Substitutions in a nanobody against an archaeal cupin

The target is a cupin domain protein from Archaea: MEEILDALQAASSVTKPIMENDRVRVFDAWFKPGVKAAMHSHPDHVIYVLNGGKLKLTTSKGKTQEVDLKAWQAIWMDATSHSAENLGKTDVHLLVVELKA

The starting nanobody, numbered sequentially along the chain: QVQLVESGGGVVQPGRSLRLSCAASGSGYKIYRMGWYRQAPGKQRELVASIYDYRSSINYADSVKGRFTISRDNSKNTMYLQMNSLKPEDTAVYYCYAFASTTSRDGPQVSYDYWGQGTQVTVSS

Predicted structure:
């Protein structure tokens, strides 16, 4: 079974590491209009929206969801694997805090 | 602080092999990612290979897959790059890289990028 790589590896074109310890990985994610992130995995994580917009998320099973993100919101996300695409006209800029087990 | 010392560079003919080493030293830090980058004259520095502590995963640039192998000896805190079937286009300065965080019981934990000084690899007849 092929393992889906984490965001810093599989989506390295849009992610940049900021801080890591034994409890968390913190990175930013920056999507210019039309930019895509390949399928990647996350553990449970918190997202803080630095600049909002609209992302299309596609799960590993092919289900799609469009999410409207608003600056200054903190969002909890359960562990998941997905790809992402910026459908909007603005940069989407997120701070991501992944929780380690 | 983390100090990175590369070794193993040199001049070789096409088709030959080299093995690069990067010894990491320092106290009060934990390394979460190590890797090799290279920079040829007139080009931007590019990732060659990396090893993550997270899930012990490894990544290679497409241009070196099947020819280069990254490995790590945790007991010696040393990373290696085995470079086989070298080509003139592999000519570059190779830099060791580490992403590491301060360890602390009662204070903030901060992450930094660390770079070695680089080692020259030249592939020519």
């Amino acid at each position: 079974m092929e393992e889906i790589l984490d965001a810093l590896q599989a989506a390295s074109s849009v992610t940049k590491p900021i801080m890591e310890n034994d409890r968390v990985r913190v990175f930013d994610a920056w999507f210019k209009p039309g930019v895509k992130a390949a399928m990647h995995s996350h553990p449970d994580h918190v997202i803080y929206v630095l600049n909002g917009g609209k992302l299309k998320l596609t799960t590993s099973k092919g289900k799609t969801q469009e999410v409207d993100l608003k600056a200054w919101q903190a969002i909890w996300m359960d562990a998941t694997s997905h790809s992402a695409e910026n459908l909007g006209k603005t940069d989407v800029h997120l701070l991501v805090v992944e929780l380690k087990a | 602080q983390v100090q990175l010392v590369e070794s193993g560079g040199g001049v070789v003919q096409p088709g030959r092999s080299l093995r690069l080493s990067c010894a990491a030293s320092g106290s009060g830090y934990k390394i979460y990612r190590m890797g090799w980058y290279r920079q040829a004259p007139g080009k931007q520095r590019e990732l060659v290979a990396s090893i993550y502590d997270y899930r012990s995963s490894i990544n290679y640039a497409d241009s070196v897959k099947g020819r280069f192998t990254i490995s790590r000896d945790n007991s010696k805190n040393t990373m290696y790059l085995q470079m086989n079937s070298l080509k003139p286009e592999d000519t570059a300065v190779y830099y060791c890289y580490a992403f590491a965080s301060t360890t602390s019981r009662d204070g903030p934990q901060v992450s930094y990028d660390y770079w070695g000084q680089g080692t020259q690899v030249t592939v020519s007849s």

All structures here are modeled, and every effect on binding is a prediction rather than a measurement.

Y52T/T103S/S104T changes the binder's Tyr52, which lies against the target's helical Leu8 and Gln9, and two CDR3 residues without lasting contacts. It is a predicted gain for binding and becomes the reference. Thr52 keeps only Gln9, while binder Arg33, Ser50 and Ser57 gain hydrogen bonds to the Leu8 backbone, Gln9 and Asp6, respectively. Removing the ring may let these neighbors approach.

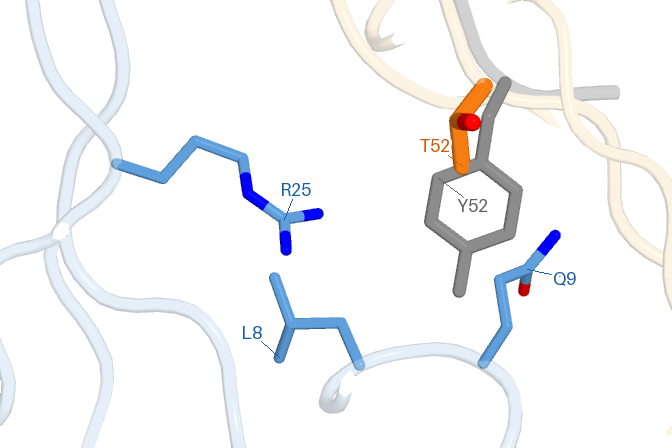
Y52T near Leu8, Gln9 and Arg25, with the old side chain gray, the new one orange and target residues blue. Here and below, any dashes link polar atoms that lie close in one sampled model; the text counts only contacts that most of the models share.

N59L/F99L/S111A alters Asn59, which meets target Leu5 and Gln9; Phe99, which covers the target strand from Pro17 to Met19; and Ser111, which touches Met19 and hydrogen-bonds to the Glu20 backbone. The predicted effect is very unfavorable. No reliable complex emerges, perhaps because the strand loses both an aromatic cover and a hydroxyl partner.

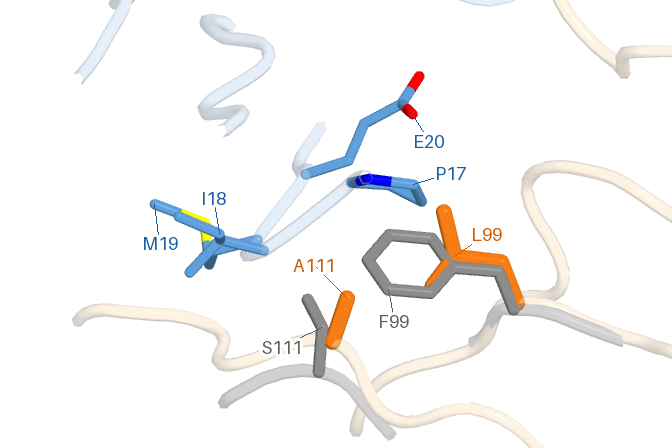
F99L and S111A overlaid on the earlier pose, beside target Pro17 through Glu20.

R33Y/T52R/S57Y replaces Arg33, bonded to the target's Leu8 backbone, Thr52, against Gln9, and Ser57, bonded to Asp6 and Gln9. With these substitutions, the complex is expected to be much less stable. Its geometry is uncertain, but two large side chains might crowd the helix.

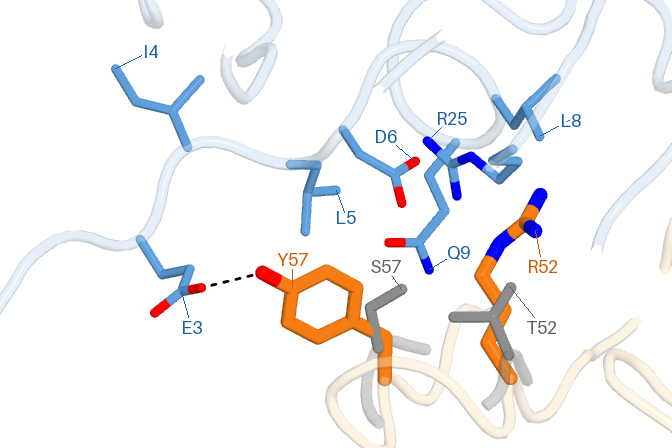
S57Y and T52R near target Leu5, Asp6, Leu8 and Gln9.

In K30Y/T52E/R55G, Lys30 starts out salt-bridged to target Asp22, Thr52 rests on Gln9, and Arg55 grazes Ser41. The mutant sharply weakens predicted binding and has no dependable placement. Removing two positive charges and adding a negative one probably suits this acidic surface poorly.

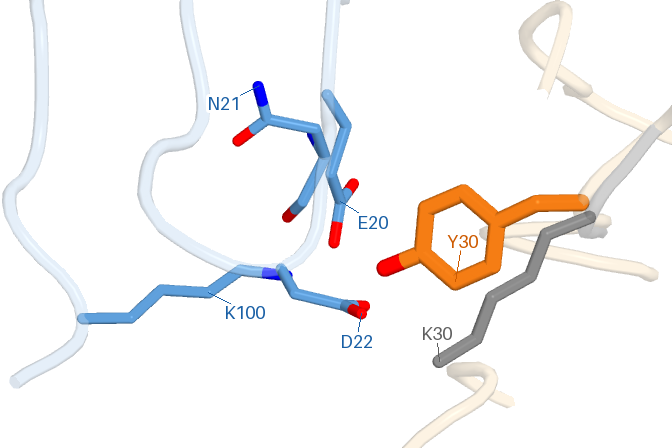
K30Y overlaid on the earlier pose, near target Glu20, Asn21 and Asp22.

Y54E/N59F/D113E changes CDR2's Tyr54, which contacts target Asp6, Arg25, Pro43 and Lys100, along with Asn59, at Leu5 and Gln9, and the unengaged Asp113. Relative to the reference, it improves predicted binding and is carried forward. Glu54 pairs with Arg25 despite the nearby negative Glu20, Phe59 lies over Leu5 and Gln9, and Glu113 brushes Pro17. Binder Arg33 trades its backbone bond for salt bridges to Asp6 and Glu20. Better charge pairing plausibly outweighs the hydrogen bonds lost there and at Ser57.

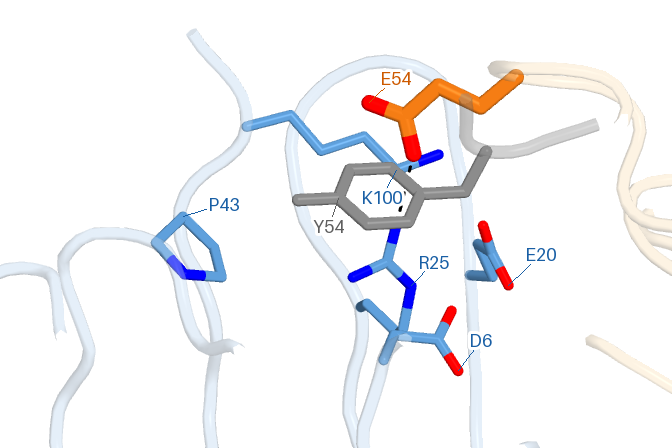
Y54E among target Asp6, Glu20, Arg25, Pro43 and Lys100.

Y32Q/R33Q/S57E/S101E touches Arg33's salt bridges and its CDR1 neighbor Tyr32, which lies along target Glu20 and Asn21 and hydrogen-bonds to Asp22. Ser57 now bonds to target Glu3 and Gln9, and Ser101 to the Glu20 backbone. This is a large predicted loss, with no trustworthy pose. Both new glutamates would likely face target acids.

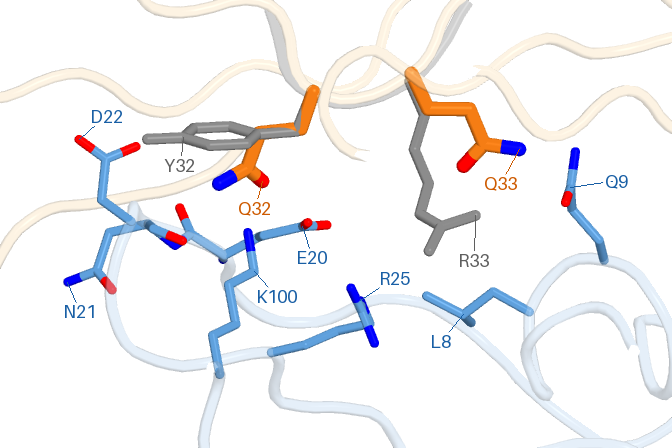
R33Q and Y32Q overlaid on the earlier pose, near target Leu8, Glu20, Asn21 and Asp22.

D53S/S56G/D106S/Q109S changes three residues without persistent contacts, plus Gln109, which hydrogen-bonds to target Asn21. The modeled effect is favorable, making this the reference. Ser109 keeps that bond and nestles against Asn21. Binder Arg55 pairs with Glu3, and Thr104 forms a backbone-to-backbone bond with Asp22. Shedding two aspartates may ease repulsion from the target, though no substitution is tested alone.

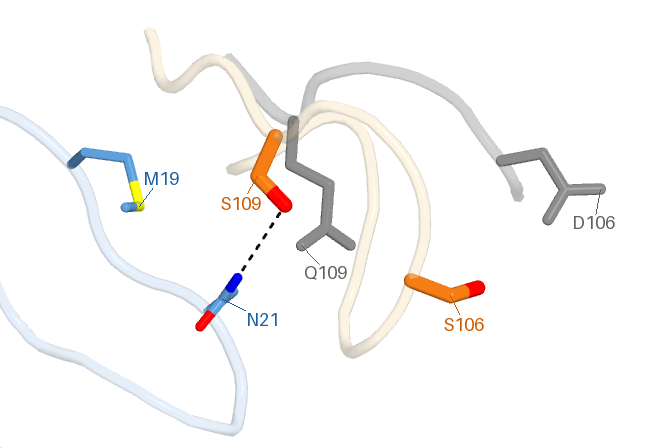
Q109S and D106S near target Met19 and Asn21.

R33G/S57Y/Y97L replaces Arg33, paired with target Asp6 and Glu20, Ser57, bonded to Glu3 and Gln9, and Tyr97, which skims Pro17. Should the binder acquire these, the modeled complex becomes far less stable. Its arrangement is unresolved, but glycine cannot supply Arg33's salt bridges.

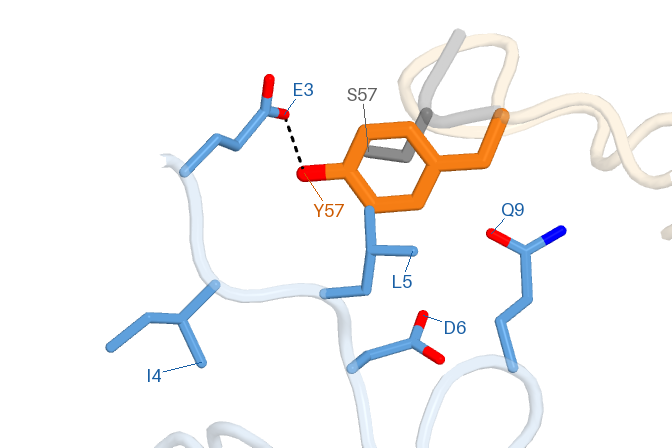
S57Y near target Glu3, Leu5, Asp6 and Gln9.

R33K/I51V/S111T makes conservative swaps at the salt-bridging Arg33, at Ile51, which grazes target Gln9, and at Ser111, beside Met19 and Glu20. It greatly weakens predicted binding, leaving no convincing pose. Lysine may not span two acids as arginine's broad tip does, or threonine's extra methyl may crowd the strand.

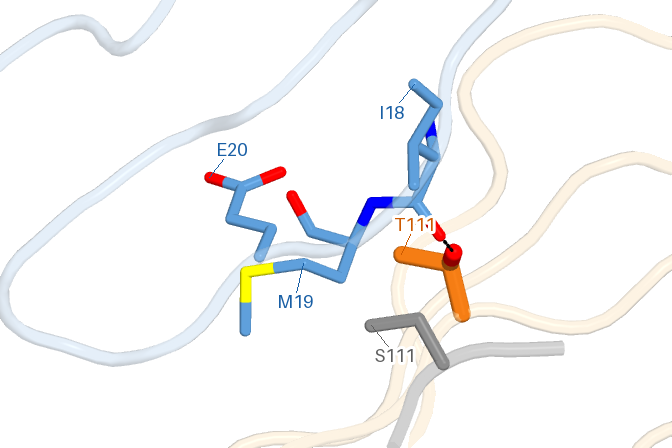
S111T beside target Ile18, Met19 and Glu20.

R55I/S57F/S103G/T104V alters Arg55 and Ser57, both partners of target Glu3, and Ser103 and Thr104, at the target's Asn21–Asp22 turn. Predicted binding falls far below the reference. The docking is uncertain, though neither isoleucine nor phenylalanine could offer Glu3 a polar side chain.

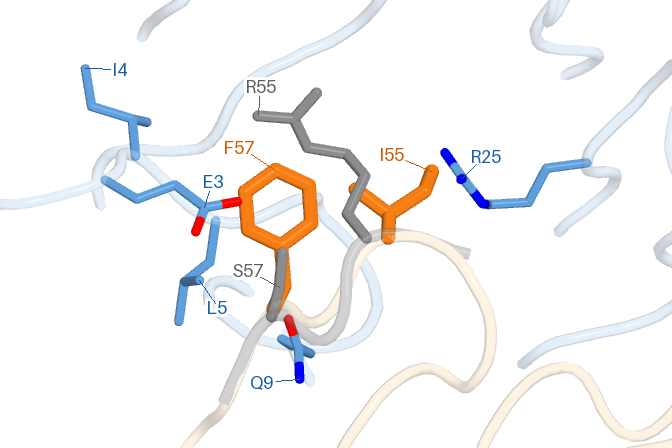
S57F and R55I overlaid on the earlier pose, near target Glu3, Leu5 and Gln9.

R33H/R55K/F59H/F99M changes both arginines that pair with target acids, Phe59 over Leu5 and Gln9, and Phe99 along Pro17 to Glu20. It is a major loss for computed binding. His33 loses touch with the target, Lys55 hardly reaches Glu3, and Met99 covers only Pro17 and Met19. His59 hydrogen-bonds to the Gln9 backbone and Ser12, apparently too little to offset the missing salt bridges and packing.

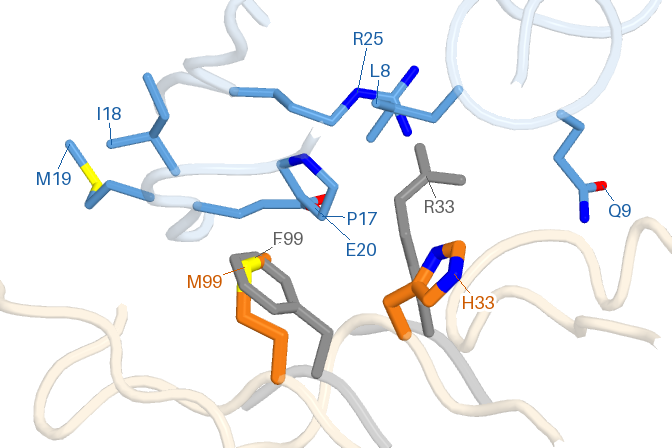
F99M and R33H near target Leu8, Pro17, Met19 and Glu20.

T52L/S57G/T104S replaces Thr52, now just brushing target Asp6 and Gln9, Ser57, at Glu3 and Gln9, and Thr104, against Asp22. The effect on predicted binding is strongly unfavorable. Leu52 contacts Gln9, and Gly57 and Ser104 keep their backbone bonds. However, Glu3 loses both Ser57's hydroxyl and Arg55's salt bridge, and binder Glu54 loses its current partner, target Lys100. A loosened CDR2 is a likely explanation.

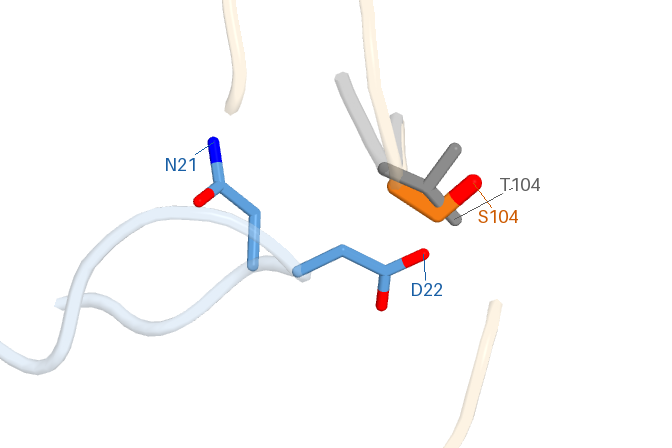
T104S beside target Asn21 and Asp22.

R33Y/S101G/T104S concerns Arg33, between target Asp6 and Glu20, Ser101, bonded to the Glu20 backbone, and Thr104, at Asp22. With these changes, the complex is predicted to be less stable. Tyr33 bonds to the Leu8 backbone and contacts Gln9 but forms no salt bridges, while Gly101 only skims Glu20. Leaving Glu20 with fewer partners probably contributes.

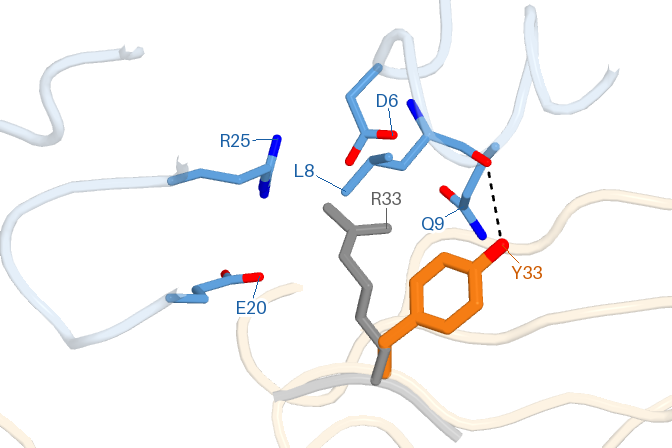
R33Y among target Asp6, Leu8, Gln9, Glu20 and Arg25.

Y32Q/R33Y/T104D changes Arg33 together with Tyr32 and Thr104, which both hold target Asp22. It markedly weakens modeled binding. Gln32 retains only Glu20, Tyr33 merely brushes Leu8 and Pro17, and Asp104 puts a negative charge near Asp22. Losing the grip on this turn may explain why it fares worse than the previous mutant.

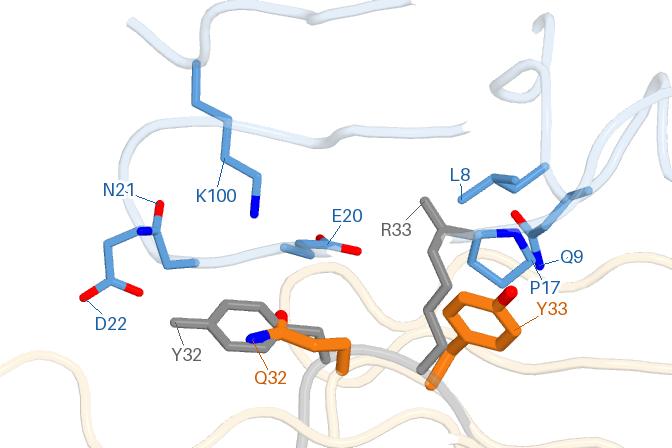
Y32Q and R33Y near target Leu8, Pro17, Glu20, Asn21 and Asp22.

R33S/R105Q/S111W replaces Arg33, Ser111 at the target strand, and Arg105, which lies against target Asp22 and Arg23 and bonds to the latter through its backbone. Against the reference, predicted binding is heavily reduced, and no clear pose forms. Serine is probably too short to reach Arg33's acids, and tryptophan may not fit beside Met19.

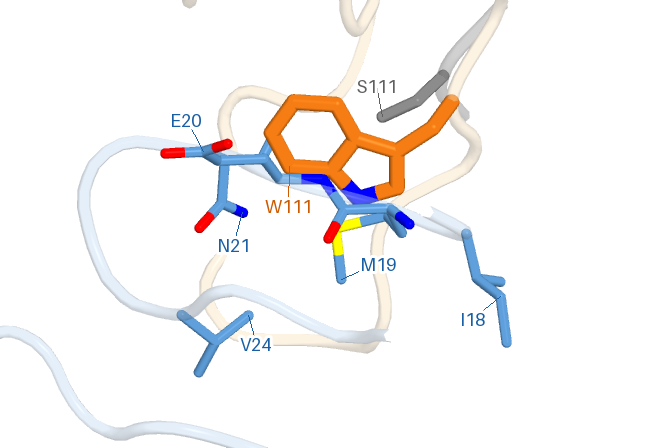
S111W overlaid on the earlier pose, near target Met19, Glu20 and Asn21.

Y32I/T52L/S57T/E113L alters Tyr32 at the target's Asp22 turn, Thr52 and Ser57 near Gln9, and Glu113 at the edge of Pro17. It is a steep predicted loss, without a credible complex. Isoleucine lacks Tyr32's ring and hydroxyl, although any of these substitutions could contribute.

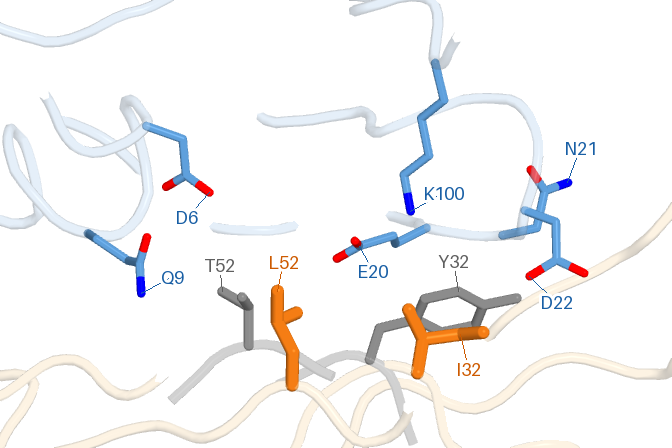
Y32I and T52L near target Asp6, Gln9, Glu20, Asn21 and Asp22.

Y32Q/R33N/R105D changes Tyr32, Arg33 and Arg105, which between them contact target Asp6, Leu8 and Glu20 through Arg23. The computed effect is highly unfavorable, and the binder's position is uncertain. Two positive charges disappear, and the new aspartate could repel Asp22.

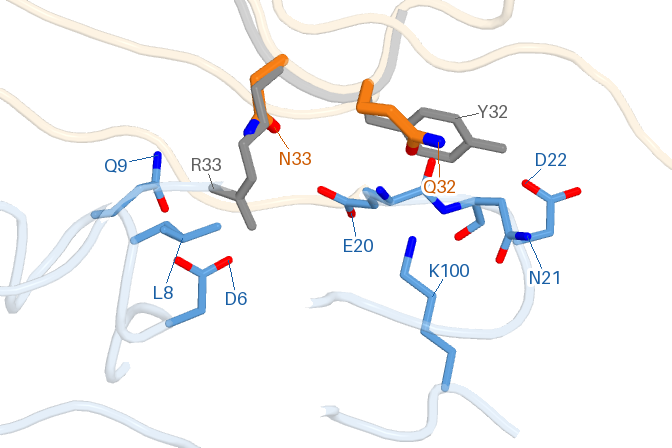
Y32Q and R33N overlaid on the earlier pose, near target Asp6, Glu20 and Asp22.

T52Y/E54Y/S57I/T104L restores two starting tyrosines, replacing Thr52 near target Gln9 and Glu54 at Lys100, and also changes Ser57 at Glu3 and Thr104 at Asp22. The resulting complex is expected to be far less stable, with no settled pose. The starting design accommodated both tyrosines, so the altered surroundings or the other two substitutions may be responsible.

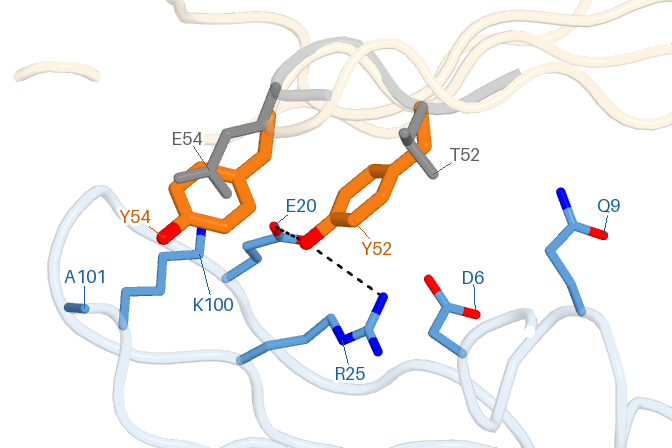
T52Y and E54Y near target Asp6, Gln9, Arg25 and Lys100.

The best design combines Y52T/T103S/S104T, Y54E/N59F/D113E and D53S/S56G/D106S/Q109S. It has a confidently modeled interface and is predicted to bind far better than the start.

Its sequence is: QVQLVESGGGVVQPGRSLRLSCAASGSGYKIYRMGWYRQAPGKQRELVASITSERGSIFYADSVKGRFTISRDNSKNTMYLQMNSLKPEDTAVYYCYAFASTSTRSGPSVSYEYWGQGTQVTVSS

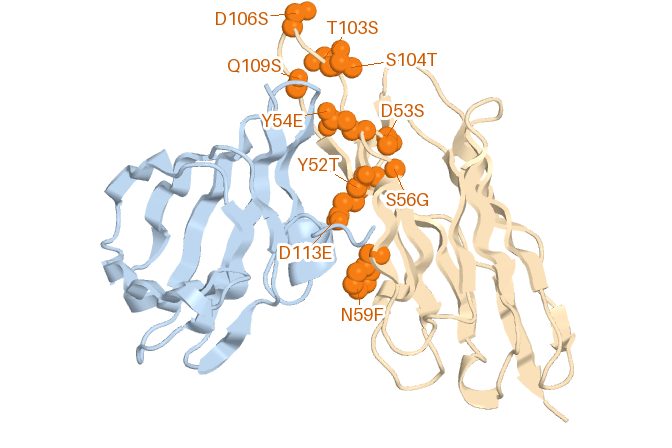
The final complex, with the target pale blue, the binder pale orange and side chains that differ from the start as orange spheres.

The predictions favor a binder that answers this target's acids: Arg33 for Asp6 and Glu20, Arg55 for Glu3, and Lys30 for Asp22, with Glu54 facing the target's Lys100. They favor aromatic side chains at binder positions 32, 59 and 99, covering the Glu20–Asp22 turn, Leu5 and Gln9, and the Pro17 strand, respectively. Small hydroxyl residues suit the rest: Ser50, Thr52 and Ser57 near target Gln9, and Ser101, Thr104, Ser109 and Ser111 along Met19 to Asp22.

The predictions argue against new acids facing target Glu3 or Asp22, and against bulk at binder position 52. Every mutant replacing the binder's Tyr32, Arg33, Ser57 or Ser111 does worse, even with conservative swaps. Since substitutions always come in groups, these preferences remain inferences.